Substitutions in an antibody Fv against a Mycolicibacterium protein

The target is a pyridoxamine 5'-phosphate oxidase N-terminal domain-containing protein from Mycolicibacterium.

Target sequence (residues unprefixed below): MTSFDELALTNFLRRNHRAFLFCRDAAGHPIGYAMRTLTYESGGLYFATYTKSAKVGHLRADPEAACVVKSEDGASWASVRGRVEIYRPCPTEIARILARSSPEVRVPDSVAAKVRDRLLSGKRSFIRLDVEEACAHG

Starting Fv (heavy chain H:, light chain L:, each numbered sequentially): VH: EVQLVESGGGLVQPGGSLRLSCAASGFNFSLVWFSWVRQAPGKGPEWVANINQNGSTIHYVDSVKGRFTISRDNAKNSLYLQMNSLRAEDTAVYYCARGRLFRGRIFYWGQGTLVTVSS VL: DIQMTQSPSSLSASVGDRVTVTCRASEFVFRALNWYQQKPGKAPKVLIYAISLLKSGVPSRFSGSGSGTDFTLTISSLQPEDFATYYCQQDDRYPLTFGQGTKLEIK

Every structure and binding effect described here is a computational prediction, not a measurement.

Round 1. L:D92E lengthens an aspartate in CDR-L3 that hydrogen-bonds to target S42 and lies near the like charge of E41. The variant is predicted to bind the target worse. Glutamate keeps the hydrogen bond and the acidic neighbor, while L:R31 loses its packing on E93. The longer side chain may disturb the local fit without relieving the repulsion.

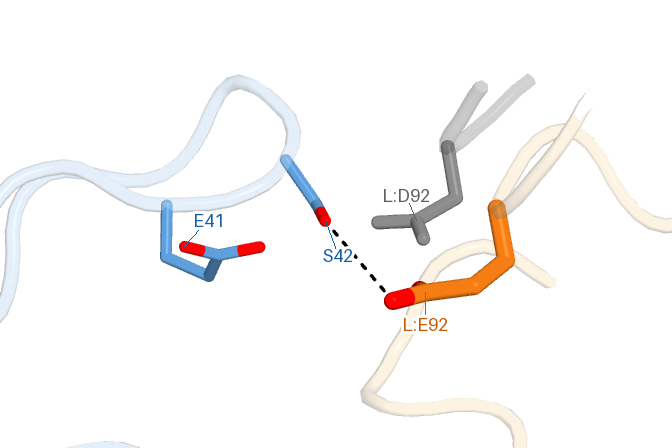
L:D92E beside target E41 and S42, with the old side chain gray, the new one orange and target residues blue. In every panel, a dashed line is a polar contact in that particular model; the text follows the consensus of the predictions, so the two can differ.

Round 2. L:S52A removes a CDR-L2 hydroxyl that hydrogen-bonds to target E85. Predicted affinity is about maintained, and the starting design is kept. Alanine only grazes E85, and elsewhere H:F102 gains packing on Y40. The hydrogen bond seems dispensable, perhaps because L:R31 also pairs with E85.

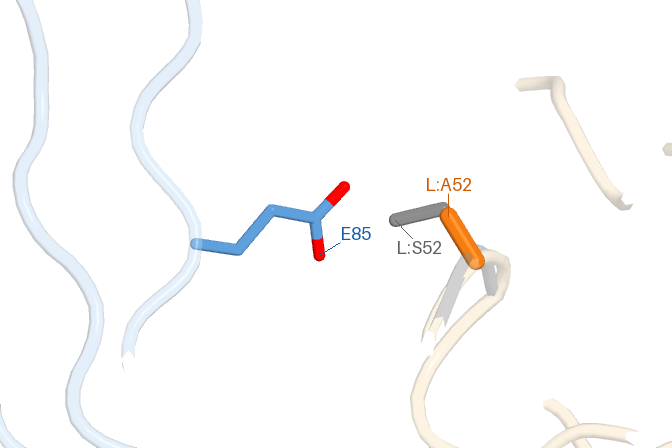
L:S52A beside target E85.

Round 3. L:D92E, at the contact with S42, is combined with L:Y94L, which replaces a CDR-L3 tyrosine that brushes target E6. Once both are introduced, the modelled interaction weakens. No reliable pose emerges. L:D92E was unfavorable alone and may be responsible, but the leucine's share is unknown.

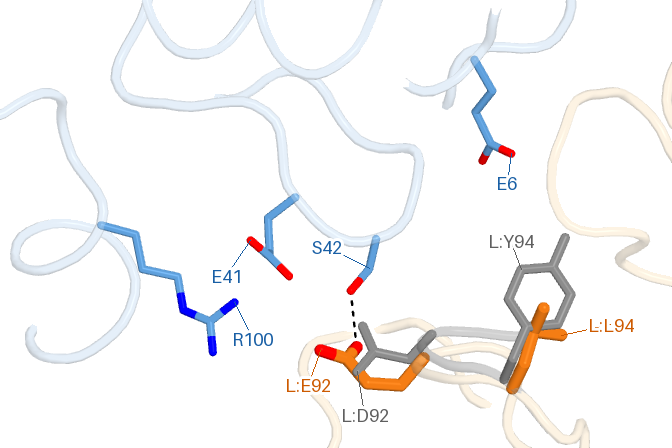
L:D92E and L:Y94L with target E6, E41, S42 and R100.

Round 4. L:F30V shrinks a CDR-L1 phenylalanine that packs against target E41 and the helix residues R96 and I97. This variant is predicted to bind far worse. The model cannot place it with confidence. Valine is probably too short to span the surface that the ring covers.

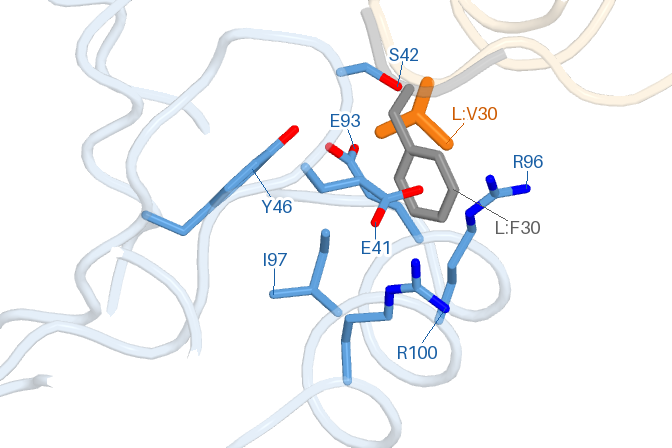
L:F30V among target residues including E41, E93, R96 and I97.

Round 5. L:F28L replaces a CDR-L1 ring lying on target T92, E93 and R96, while L:L53A trims a CDR-L2 leucine resting on R83 and E85. Computed affinity falls sharply relative to the best design so far. The docking becomes uncertain. Both substitutions remove nonpolar surface, so either could account for the loss.

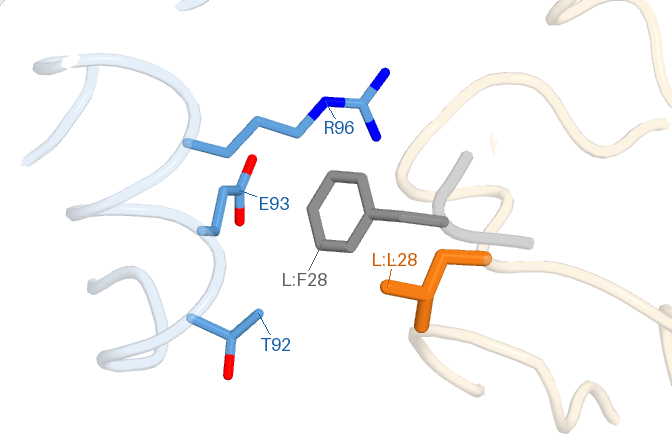
L:F28L beside target T92, E93 and R96.

Round 6. H:G99H adds a side chain at a CDR-H3 position with no persistent target contact, and L:Y94L again replaces the tyrosine that brushes E6. With this pair, the predicted interaction strengthens, and both are carried forward. Neither new residue touches the target steadily. H:L101 shifts its packing from E133 and A134 to V131, and L:R31 loses contact with E93. An indirect effect on loop shape is plausible, but the contacts do not explain the gain, and neither substitution can be credited alone.

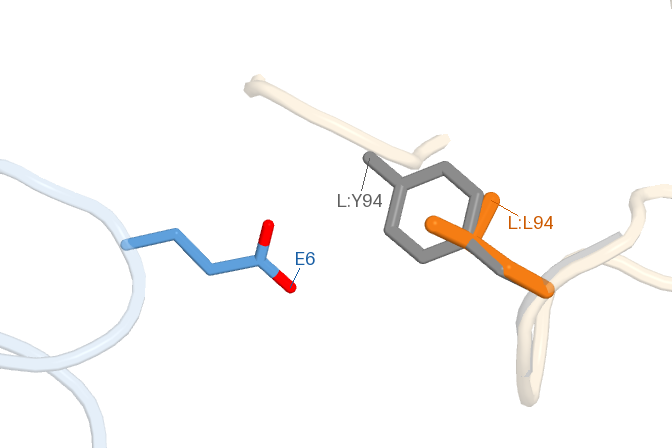
L:Y94L near target E6.

Round 7. H:F102V shrinks a CDR-H3 ring that packs on target E6, and L:F28I replaces the ring on T92, E93 and R96. The variant is expected to bind much worse than the best design so far. It has no dependable pose. Smaller, beta-branched side chains may cover these helical surfaces poorly, though the two effects cannot be separated.

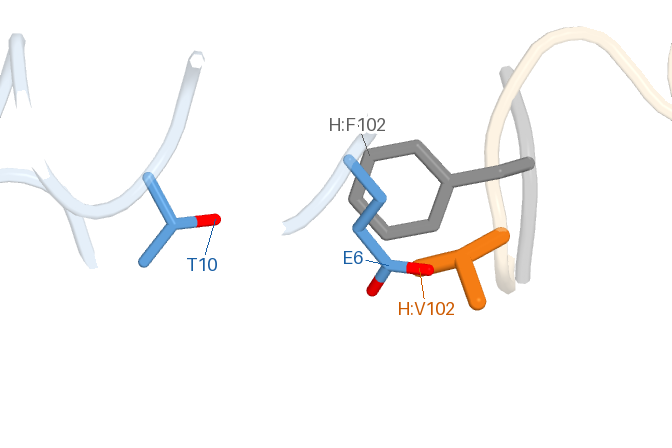
H:F102V near target E6 and T10, with the variant laid onto the earlier design's pose.

Round 8. H:F102Y adds a hydroxyl to the ring on E6, and H:R103Y replaces the neighboring arginine, which forms a salt bridge with E6. Predicted affinity decreases. H:Y102 still packs on E6, but H:Y103 hardly reaches it, and L:R93 now lies near the like charge of target R96. The lost salt bridge is a likely cause, although it is not tested alone.

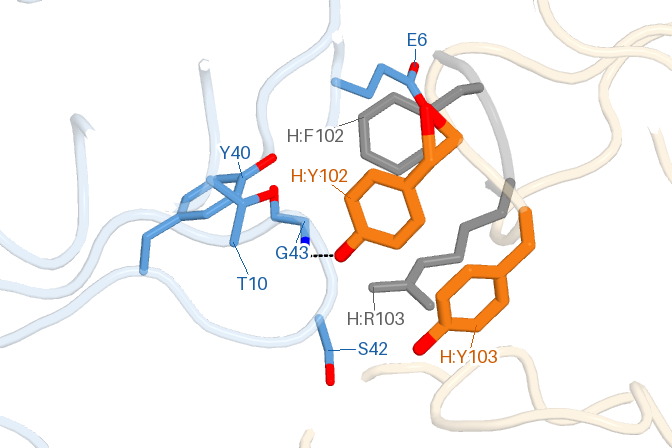
H:F102Y and H:R103Y with target residues including E6, T10 and Y40.

Round 9. H:R105H replaces a CDR-H3 arginine that forms a salt bridge with target D130. Once histidine is introduced, the modelled interaction weakens greatly. No convincing pose remains. Histidine is shorter and mostly uncharged at neutral pH, so it probably cannot sustain the pairing with D130.

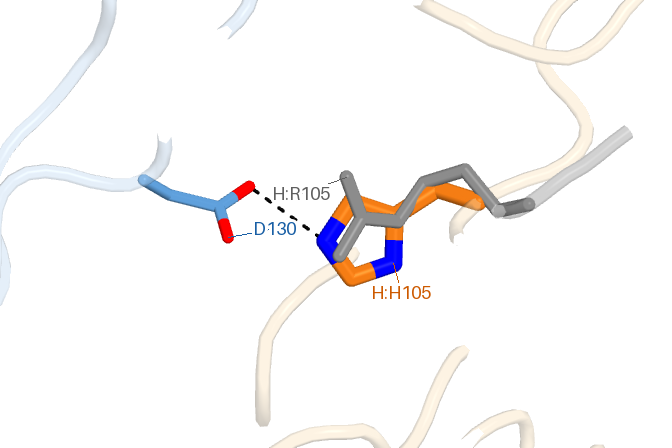
H:R105H beside target D130.

Round 10. H:N52E places an acid at a CDR-H2 position that has no lasting contact with the target. The variant is predicted to bind worse. The glutamate just reaches target D5. Adding negative charge near D5 and E6 may be unfavorable, though so light a contact is thin evidence.

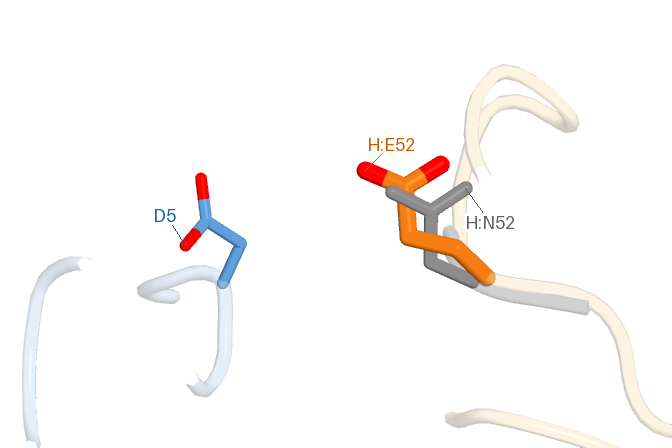
H:N52E near target D5.

Round 11. L:F30I puts isoleucine in place of the ring on E41, R96 and I97. Computed affinity drops steeply against the best design so far. Yet isoleucine keeps these contacts and adds E93. Nearby, L:R31 regains E93, L:D92 forms a salt bridge with R96, and L:R93 approaches the like charge of R96. These changes do not readily explain so large a loss. Together with the valine result, it suggests that the size and flatness of the ring matter.

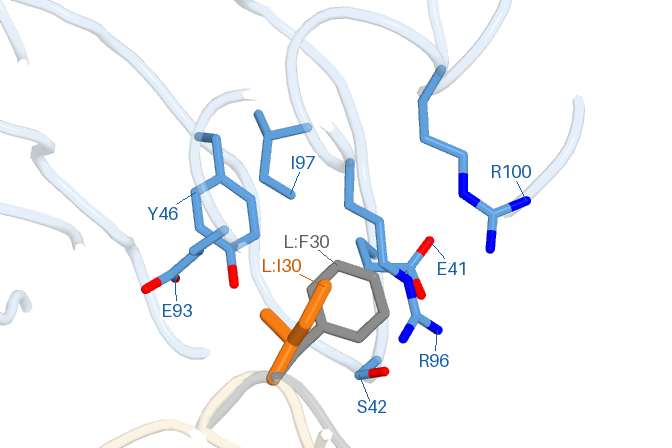
L:F30I among target residues including E41, E93, R96 and I97.

Round 12. L:A32N gives an amide to a CDR-L1 alanine that only skims target S42. The predicted interaction strengthens, and this substitution joins H:G99H and L:Y94L in the best design so far. Asparagine hydrogen-bonds to the backbone of S42. It probably helps by reaching a polar group that a methyl cannot engage, without adding charge near E41.

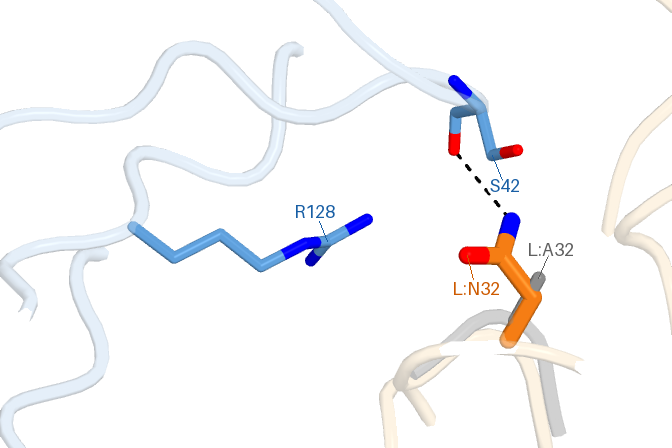
L:A32N with target S42 and R128.

Round 13. L:F30L replaces the ring now lying on E41, E93, R96 and I97. Alongside it, L:R31N shortens a CDR-L1 arginine that packs on E85, Y87 and R128 and forms a salt bridge with E85. This variant is predicted to bind far worse. Its position on the target is unresolved. Loss of the ring, the charge or both could be responsible.

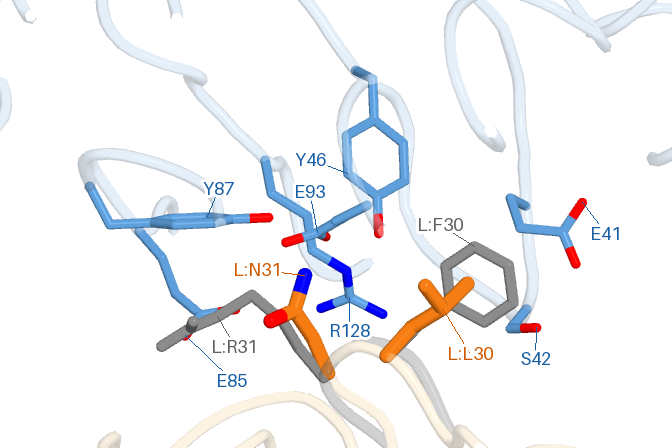
L:F30L and L:R31N laid onto the earlier design's pose, near target residues including E41, E85, Y87 and R128.

Round 14. H:R100D reverses the charge of a CDR-H3 arginine salt-bridged to target E132, while L:R31Y replaces the arginine paired with E85. Expected affinity decreases greatly. The model finds no trustworthy pose. Neither new residue can form the original salt bridge, and aspartate could repel E132, but their separate costs are unknown.

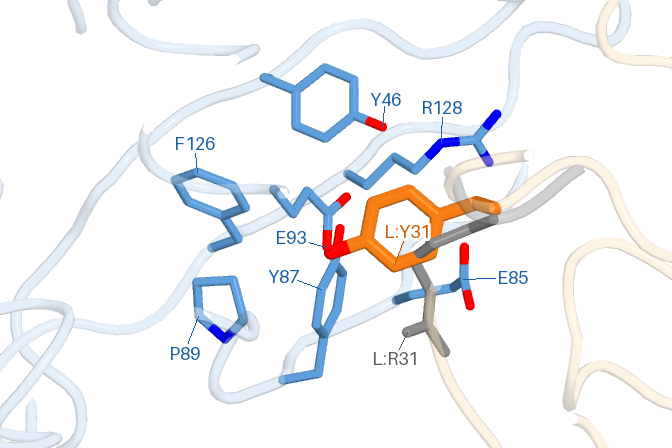
L:R31Y laid onto the earlier design's pose, near target residues including E85, Y87 and R128.

Round 15. L:A50G removes a CDR-L2 methyl group in light contact with target E85, R128 and D130. With glycine in place, the modelled interaction weakens. Only a faint contact with E85 remains. The methyl may fill a small gap, or glycine may make the loop too flexible.

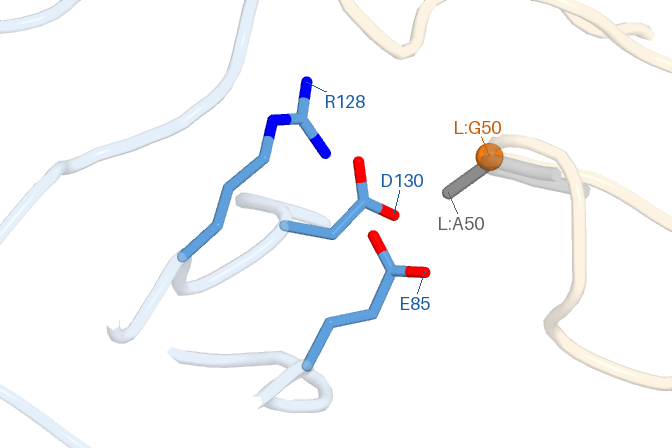
L:A50G with target E85, R128 and D130.

Round 16. H:F102L replaces the ring now packing on E6 and L9. L:Y49F removes the hydroxyl of a framework tyrosine that hydrogen-bonds to R83 and E132 and packs on D130. The variant is predicted to bind worse. H:L102 contacts F4 and V131 instead, L:F49 merely packs on R83, and L:N32 gains a hydrogen bond to R128. That new bond apparently does not offset the tyrosine's lost bonds, the altered packing, or both.

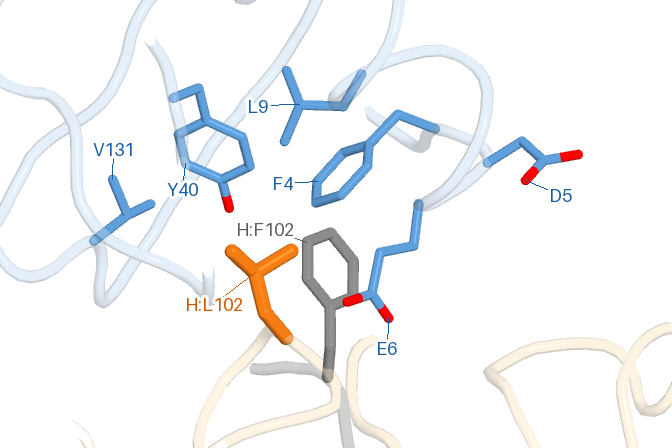
H:F102L among target residues including F4, E6, L9 and V131.

The best design overall comes from round 12 and carries H:G99H, L:Y94L and L:A32N. It is predicted to bind far better than the starting Fv, with moderate confidence in the modelled interface.

Final sequence: VH: EVQLVESGGGLVQPGGSLRLSCAASGFNFSLVWFSWVRQAPGKGPEWVANINQNGSTIHYVDSVKGRFTISRDNAKNSLYLQMNSLRAEDTAVYYCARHRLFRGRIFYWGQGTLVTVSS VL: DIQMTQSPSSLSASVGDRVTVTCRASEFVFRNLNWYQQKPGKAPKVLIYAISLLKSGVPSRFSGSGSGTDFTLTISSLQPEDFATYYCQQDDRLPLTFGQGTKLEIK

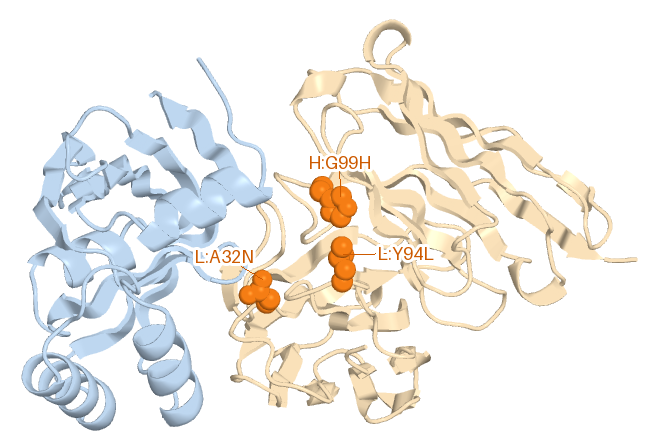
The final complex, with the target pale blue, the binder pale orange and side chains that differ from the start as orange spheres.

Against this target, the predictions favor arginines facing its acidic residues and aromatic rings on its helices. Single substitutions give the clearest support to arginine at H:105 for D130, phenylalanine at L:30 for E41, R96 and I97, asparagine at L:32 for the S42 backbone, and alanine over glycine at L:50.

Paired substitutions give less direct support to arginines at L:31, H:100 and H:103, which meet E85, E132 and E6. The same holds for phenylalanines at L:28 and H:102, leucine at L:53, and tyrosine at L:49 for R83 and E132. Histidine at H:99 and leucine at L:94 are favored together, while the hydroxyl of L:S52 appears optional.

The predictions argue against exchanging the interface rings for smaller aliphatic side chains, giving up the arginine salt bridges, or placing glutamate at L:92 or H:52, near the target's own acids.